Design review of a minibinder against a DUF2203 family protein

Target, a DUF2203 family protein from Actinomycetota: MRYWTLDEATAALPHVREAVGRIRELVEAMQSSAEPNHAQPSGNGQVPGTRSERSAELETLVGELTDQGIVVRDPARGLIDFPAQSPSGREYLLCWLDGEDAIDWWHWPDAGFAGRTPLTSPPE

Starting binder, 87 residues: SLTRKERVEILMKLGDEFIEKLEANPGNPNQYLILFVLAKVAVRKLAKDLGFSEEAIKKFSDLLDANIMSDDLTGALKEGMEILRKN

Predicted starting complex, target first:
């Protein structure tokens, strides 16, 4: 597992935000798309690869986040944790919720989102 | 080194955690689908790390892929975990 610094997580945040947004778009598209009946009126109804492509892209995006050690805590809310290490060597999570402009919060692994603390009171 | 039984127990615990999350889903279909995909990715990675066969992992992946738009993703994950447990 890699540990993130605040600077690294902040630098990654634009890409993480884009990935979370794309994940939502893909899921919305997959949920709103009806699979055509066999009697599709057009000569080219839904392309079967389009649903497969969306599913494959979704899996790719999720896998890219998890491969970097980024934790998708609550995917519907866009709740993301970056594992980090305090000055004493203890693991904590930098915490970001989609819609927040920056990474301003952290929590211990057992505290979760409900136990988030502002980074103005940093972990020791 | 881990025995086969211990490796299966570790993997099934992860599967059970995701099954619980899917079962607790209050009817948000977008969250339900994303959790299913997270489970697929996490379980496949752990199974590889624990040395499960490529064939068992492929059967798991194929089953979940076949059910990605099913109304019962929870049942699909349970069946996929059973494939891994039996190998």
């Amino acid at each position: 597992m890699r540990y993130w610094t605040l600077d690294e997580a902040t630098a990654a945040l634009p890409h993480v935000r884009e990935a979370v947004g794309r994940i939502r778009e893909l899921v919305e598209a997959m949920q709103s798309s009806a699979e055509p009946n066999h009697a599709q009126p057009s000569g080219n109804g839904q392309v079967p690869g389009t649903r497969s492509e969306r599913s494959a892209e979704l899996e790719t995006l999720v896998g890219e986040l998890t491969d970097q050690g980024i934790v998708v805590r609550d995917p519907a809310r866009g709740l993301i944790d970056f594992p980090a290490q305090s000055p004493s060597g203890r693991e904590y999570l930098l915490c970001w919720l989609d819609g927040e402009d920056a990474i301003d919060w952290w929590h211990w692994p057992d505290a979760g989102f409900a136990g988030r603390t502002p980074l103005t009171s940093p972990p020791e | 080194s881990l025995t086969r039984k211990e490796r299966v127990e570790i993997l099934m615990k992860l599967g059970d955690e995701f099954i619980e999350k899917l079962e607790a889903n209050p009817g948000n279909p977008n969250q339900y689908l994303i959790l299913f995909v997270l489970a697929k990715v996490a379980v496949r990675k752990l199974a590889k790390d624990l040395g499960f066969s490529e064939e068992a992992i492929k059967k798991f992946s194929d089953l979940l892929d076949a059910n990605i738009m099913s109304d019962d993703l929870t049942g699909a994950l349970k069946e996929g975990m059973e494939i891994l447990r039996k190998n």

The site combines a hydrophobic patch (target Val27, Met30, Leu58, Val62, Val72 and Pro75) with polar residues, including target Gln31, Arg51 and Glu59. The binder meets it mainly through helix 2, which includes positions 29 to 45. All structures and binding outcomes here are computed by a model, not measured.

Every change is to the binder, and target residues are labelled as such. Each variant is compared with the parent sequence, the best design up to that point, which stays in place unless stated otherwise.

1. Ile34Val/Leu35Tyr/Leu38Phe alters helix 2, where Ile34 rests on target Val27 and Pro75, Leu35 grazes that proline, and Leu38 meets target Val72. With these changes, predicted binding appears diminished. Phe38 reaches target Val62, Val72, Arg73 and Pro75, but the binder shifts, Tyr35 finds no steady partner, and Pro29 loses its backbone hydrogen bond to target Gln31. The new ring may fit at the expense of other contacts.

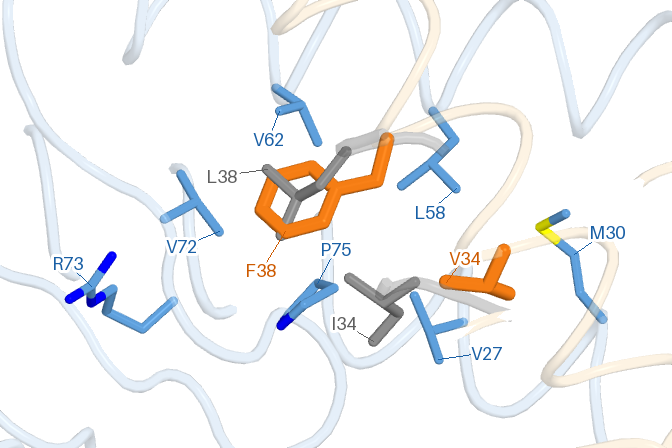
Leu38Phe and Ile34Val near target Val27, Val62, Val72 and Pro75, with old side chains gray, new ones orange and target residues blue. These views use one predicted model apiece and draw its polar contacts as dashes; the text counts only contacts that most of the models share.

2. In Leu38Val/Lys45Leu/Ile68Leu, the original Leu38 touches target Val72, Lys45 skims target Asp67, and loop residue Ile68 brushes target Met30 and Ser55. Compared with the parent sequence, the variant produces far looser predicted binding. It cannot be placed reliably, so its contacts offer no explanation, though valine may be too short at 38.

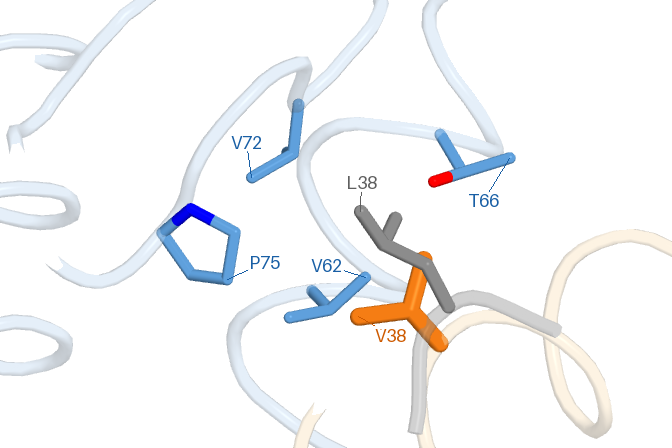
Leu38Val beside target Val62, Thr66, Val72 and Pro75.

3. Asn30Tyr/Leu33Arg/Lys40Leu replaces an asparagine hydrogen-bonded to target Glu28, a leucine against target Val27 and Met30, and a lysine salt-bridged to target Glu59. Predicted affinity decreases sharply, and the binding arrangement is uncertain. Putting a charge on a hydrophobic surface and removing a salt bridge could each contribute.

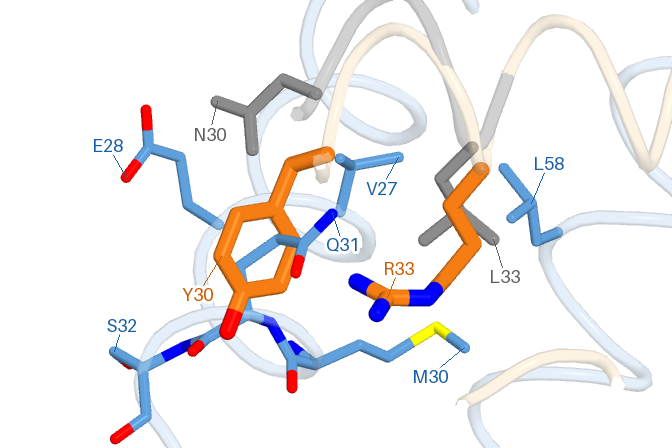
Asn30Tyr and Leu33Arg, overlaid on the parent's pose, near target Val27, Glu28 and Met30.

4. Val41Leu/Asp65Trp/Met69Tyr involves Val41 on target Val62, helix 3 residue Asp65 near the like charge of target Glu59, and loop residue Met69 on target Met30 and Arg51. The computed effect on binding is strongly detrimental. No dependable complex emerges; the added bulk perhaps outweighs any relief of charge repulsion.

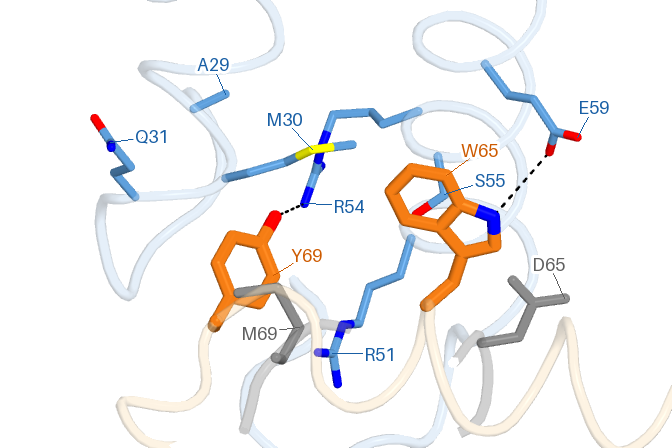
Met69Tyr and Asp65Trp near target Met30, Arg51 and Glu59.

5. Before Asn30Met/Val37Met/Ile68Thr, Asn30 contacts target Val27 and Glu28, Val37 sits on target Leu58 and Glu59, and Ile68 lightly touches target Met30 and Ser55. Swap these in and the design ends up a much weaker predicted binder. The methionine at 30 adds target Arg24 and Ala76 but gives up the hydrogen bond, while the other positions keep their partners. The lost bond or crowding at 37 may be responsible.

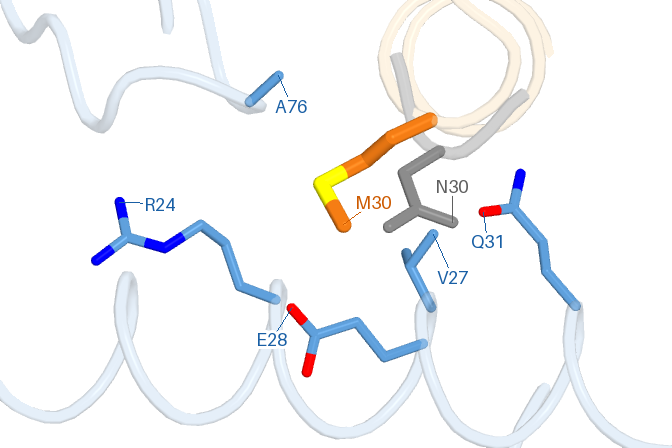
Asn30Met among target Arg24, Val27, Glu28 and Ala76.

6. Ile34Gln/Val41Ser/Arg44Thr affects Ile34 on target Val27 and Pro75, Val41 on target Val62, and Arg44, which forms a salt bridge with target Glu59. In their presence, modelled binding appears greatly diminished. The binder has no trustworthy placement. Polar side chains probably suit the hydrophobic patch poorly, and threonine cannot supply arginine's charge.

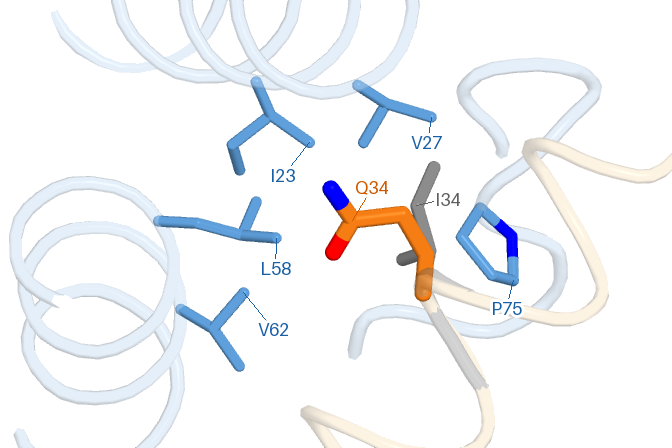
Ile34Gln, overlaid on the parent's pose, near target Ile23, Val27 and Pro75.

7. Leu38Met/Leu73Lys exchanges a leucine against target Val72 and a helix 4 leucine with no lasting target contact. Relative to the parent sequence, it produces tighter predicted binding. Met38 spans target Val62, Val72 and Pro75, while Lys73 stays off the interface. Flexible methionine plausibly follows this surface better, although neither change is tested alone. Both are carried forward into the new parent sequence.

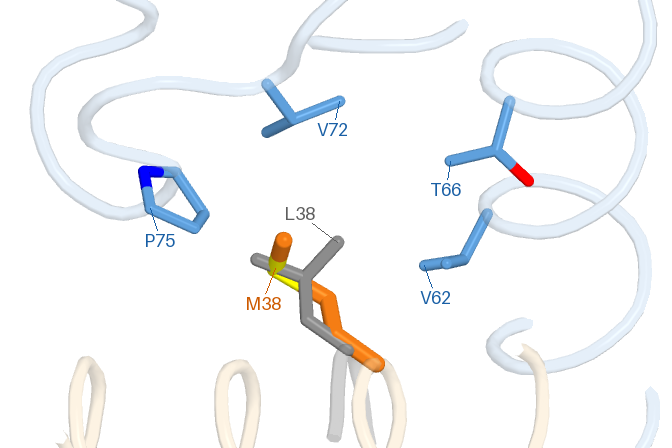
Leu38Met beside target Val62, Val72 and Pro75.

8. Gln31Trp/Val41Arg changes binder Gln31, which now lies on target Pro75 and Ala76 and hydrogen-bonds to the latter's backbone, and Val41, against target Glu59 and Val62. Computed affinity decreases. Trp31 covers target Arg73, Asp74 and Pro75, while Arg41 pairs with target Asp67 but leaves target Val62. The new salt bridge apparently does not repay the lost hydrogen bond and hydrophobic contact.

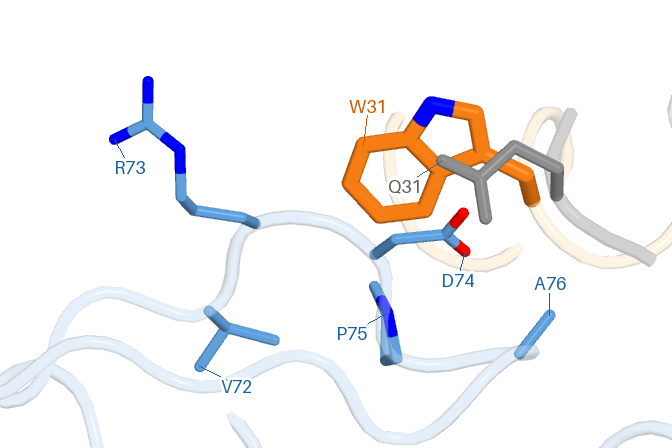
Gln31Trp beside target Arg73, Asp74, Pro75 and Ala76.

9. Arg44Gly/Lys45Leu replaces the arginine paired with target Glu59 and the lysine just reaching target Asp67. The predicted effect is highly unfavorable. The binder docks differently, with Leu45 on target Met30 and Gln31 and Gly44 disengaged. Losing the salt bridge, together with glycine's tendency to loosen helices, may undermine the original arrangement.

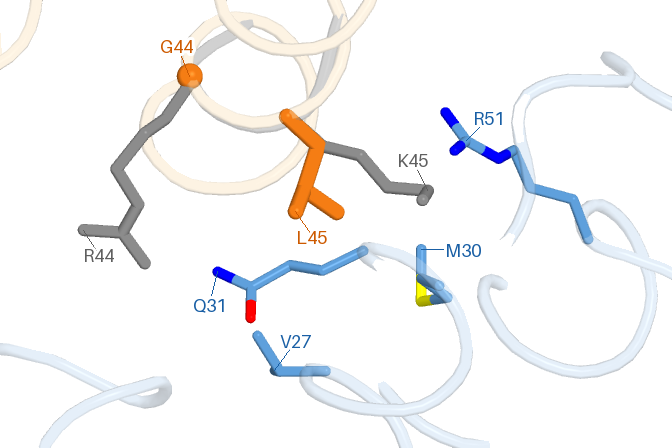
Lys45Leu and Arg44Gly, with the parent overlaid on the new pose, and target Met30, Gln31 and Arg51.

10. Gly27Lys/Met69Phe alters loop positions: Gly27 has no regular partner, and Met69 contacts target Met30, Gln31 and Arg51. With these swapped in, the design ends up a weaker predicted binder. Lys27 remains free, Phe69 misses target Gln31, and binder Gln31 leaves target Pro75. A rigid ring may adapt less well here than methionine.

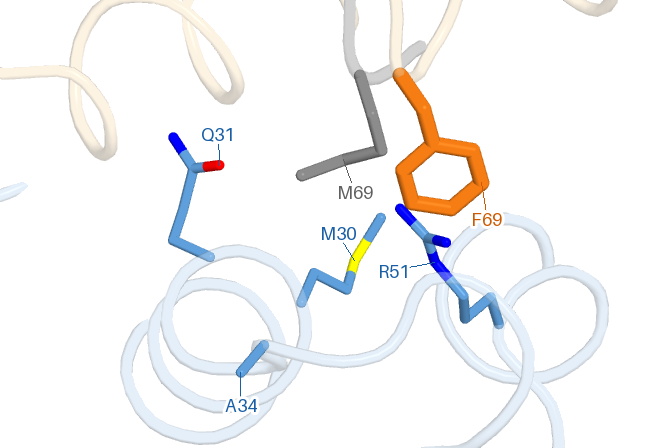
Met69Phe near target Met30, Gln31 and Arg51.

11. In Asn30Phe/Lys40Tyr, the outgoing Asn30 touches target Val27 and hydrogen-bonds to target Gln31, while Lys40 pairs with target Glu59. With both changes present, predicted binding appears much diminished. Phe30 lies against target Arg24, Val27 and Ala76, and Tyr40 still touches target Glu59. Aromatic packing seems a poor substitute for the hydrogen bond and salt bridge.

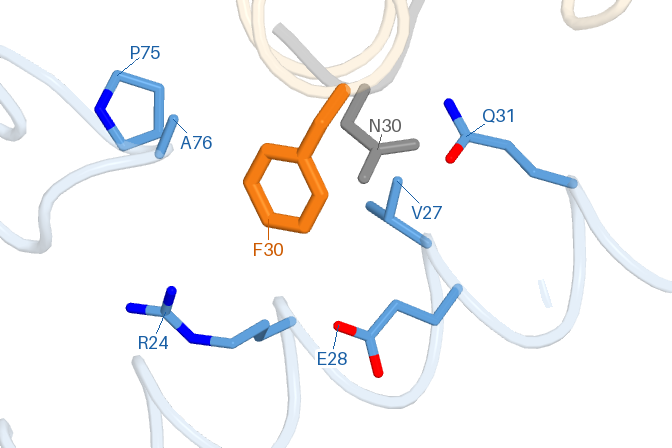
Asn30Phe among target Arg24, Val27, Gln31 and Ala76.

12. Asn30Gln/Gln31Leu changes the residues hydrogen-bonded to target Gln31 and Ala76, respectively. Against the parent sequence, it gives looser modelled binding. Gln30 touches target Val27 and Gln31 without a hydrogen bond, and Leu31 only grazes target Pro75. The missing polar bonds are a likely cause.

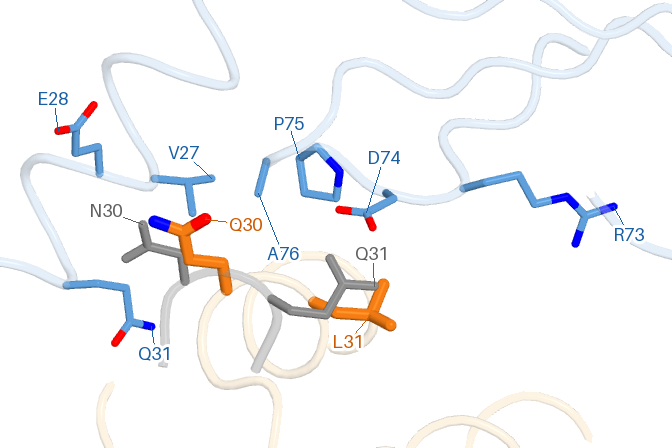
Asn30Gln and Gln31Leu near target Val27, Gln31, Pro75 and Ala76.

13. Leu33Trp/Met69Asp replaces Leu33, on target Val27 and Met30, and Met69, on target Met30, Gln31 and Arg51. Expected affinity falls steeply. The binder shifts, Trp33 meets target Met30 and Arg51, and Asp69 scarcely reaches that arginine, forming no salt bridge. Excess bulk at 33 and lost packing at 69 could both matter.

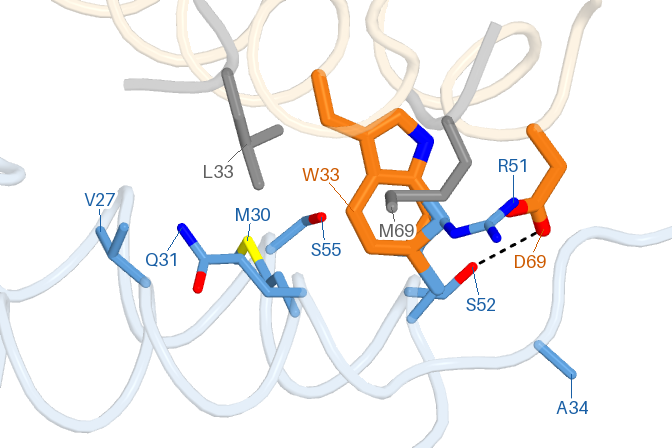
Leu33Trp and Met69Asp near target Val27, Met30 and Arg51.

14. Asn30Asp/Gln31Met/Leu64Met changes the hydrogen-bonding partners of target Gln31 and Ala76, plus a helix 3 leucine outside the interface. The predicted effect is roughly neutral, and the parent sequence stays. In a shifted pose, Asp30 contacts target Met30 and Gln31 and forms a salt bridge with target Arg51, while Met31 hardly engages and Met64 has no steady contact. The new charge pair may offset the losses at 31.

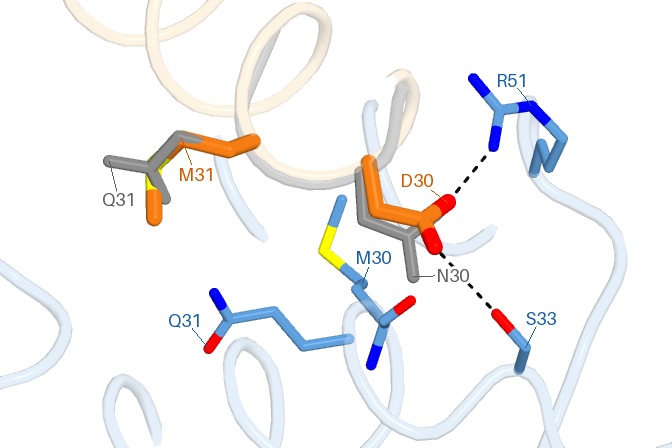
Asn30Asp and Gln31Met, with the parent overlaid on the new pose, near target Met30, Gln31 and Arg51.

15. Before Ile34Phe/Val41Ala/Lys45Gln, Ile34 sits among target Ile23, Val27 and Pro75, Val41 meets target Glu59 and Val62, and Lys45 skims target Asp67. Swap these in and the result is a far weaker predicted binder. Phe34 reaches target Val62 and Val72, Met38 loses the latter, and Ala41 and Gln45 make only glancing contact. The ring may displace Met38 while alanine leaves a gap.

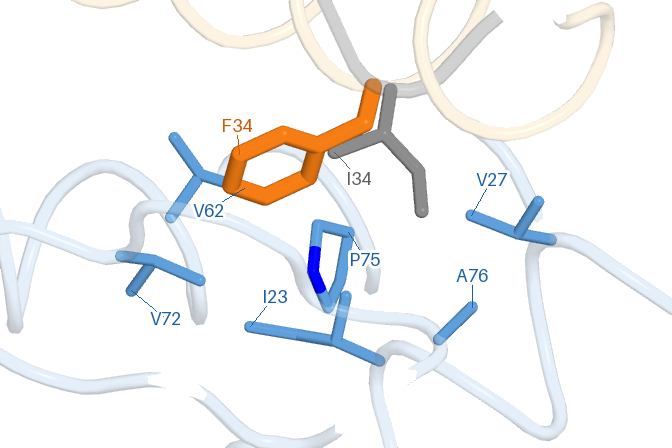
Ile34Phe among target Ile23, Val62, Val72 and Pro75.

16. Pro29Val/Val41Leu involves Pro29, whose backbone hydrogen-bonds to target Gln31, and Val41, on target Glu59 and Val62. In their presence, computed binding appears diminished. Both positions keep their partners, but Ile34 loses target Ile23, Met38 loses target Val62, and binder Gln31 loses target Pro75. A longer side chain at 41, or the loss of proline's rigidity, may disturb nearby packing.

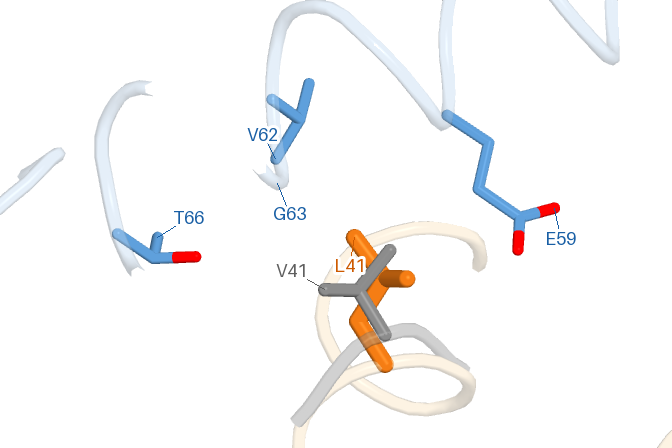
Val41Leu beside target Glu59, Val62 and Thr66.

17. Ile34Val/Lys40Phe/Arg44Tyr replaces the isoleucine on target Ile23, Val27 and Pro75 and the basic residues paired with target Glu59. Compared with the parent sequence, it produces looser predicted binding. Val34 no longer reaches target Ile23, Phe40 merely rests against target Glu59, and Tyr44 disengages. Lost charge pairing probably contributes, as may the shorter side chain at 34.

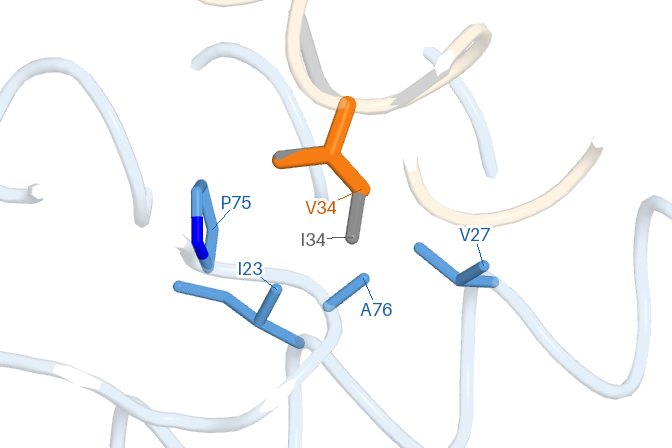
Ile34Val near target Ile23, Val27 and Pro75.

18. Gln31Gly/Lys40Gln changes binder Gln31, on target Pro75 and Ala76, and Lys40, salt-bridged to target Glu59. Modelled affinity decreases. Gly31 makes no lasting contact, and Gln40 only brushes the glutamate. A neutral amide seems unable to stand in for lysine, though the loss at 31 may also count.

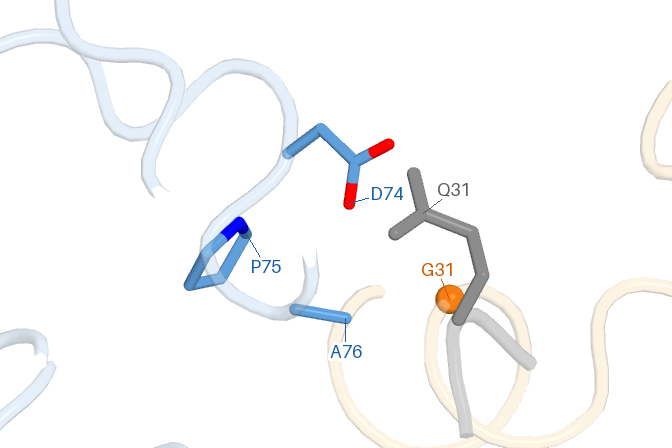
Gln31Gly beside target Asp74, Pro75 and Ala76.

19. Pro26Glu/Asn30Asp/Phe36Ala alters Asn30, which contacts target Val27 and Gln31, along with a loop proline and a helix 2 phenylalanine that lack steady target contacts. The predicted effect on binding is favorable, and all three changes are carried forward. Asp30 pairs with target Arg51 as the binder shifts, bringing Leu33 onto target Ser55 and Ile34 onto target Met30. Binder Gln31 now hydrogen-bonds to target Gln31, which may explain the difference from variant 14, with methionine at 31. Glu26 and Ala36 stay off the interface but could help indirectly.

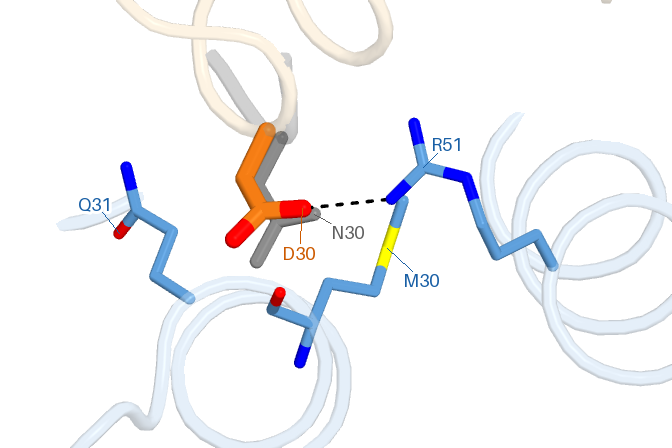
Asn30Asp, with the parent overlaid on the new pose, near target Met30, Gln31 and Arg51.

The best design is variant 19: SLTRKERVEILMKLGDEFIEKLEANEGNPDQYLILAVMAKVAVRKLAKDLGFSEEAIKKFSDLLDANIMSDDKTGALKEGMEILRKN

It carries Pro26Glu/Asn30Asp/Phe36Ala/Leu38Met/Leu73Lys and is predicted to bind far better than the starting binder, with a confidently modelled interface.

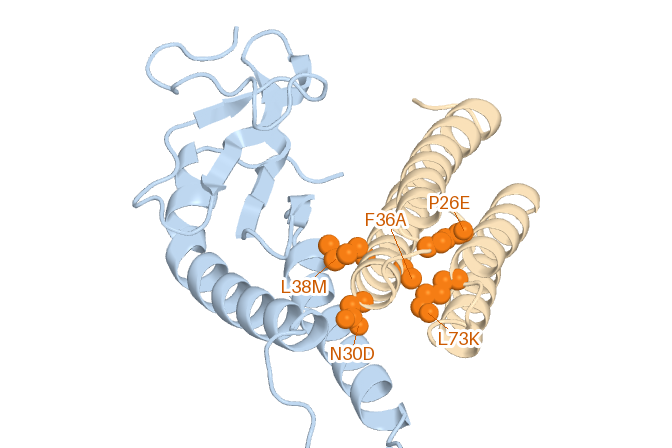
The final complex, with the target pale blue, the binder pale orange and side chains that differ from the start as orange spheres.

The predictions favor a helix 2 with a core of medium-sized hydrophobic side chains. Leu33 and Ile34 cover the area around target Met30, Val37 meets target Leu58, flexible Met38 spans target Val62, Val72 and Pro75, and compact Val41 sits on target Val62. Met69 adds packing against target Arg51 and Ser52 from a loop.

Around this core, they favor complementary polar groups: Lys40 and Arg44 for target Glu59, and Asp30 for target Arg51, with a hydrogen-bonding glutamine kept at binder position 31. The Asp30 salt bridge also appears in a neutral variant, so it does not guarantee a predicted gain.

The predictions disfavor variants that put aromatic rings at 33, 34, 38 or 69, bring polar or charged residues into the core, replace Val41, or remove the positive charge at 40 or 44. Because every variant combines changes, these preferences are inferred from patterns and are not isolated effects of single residues.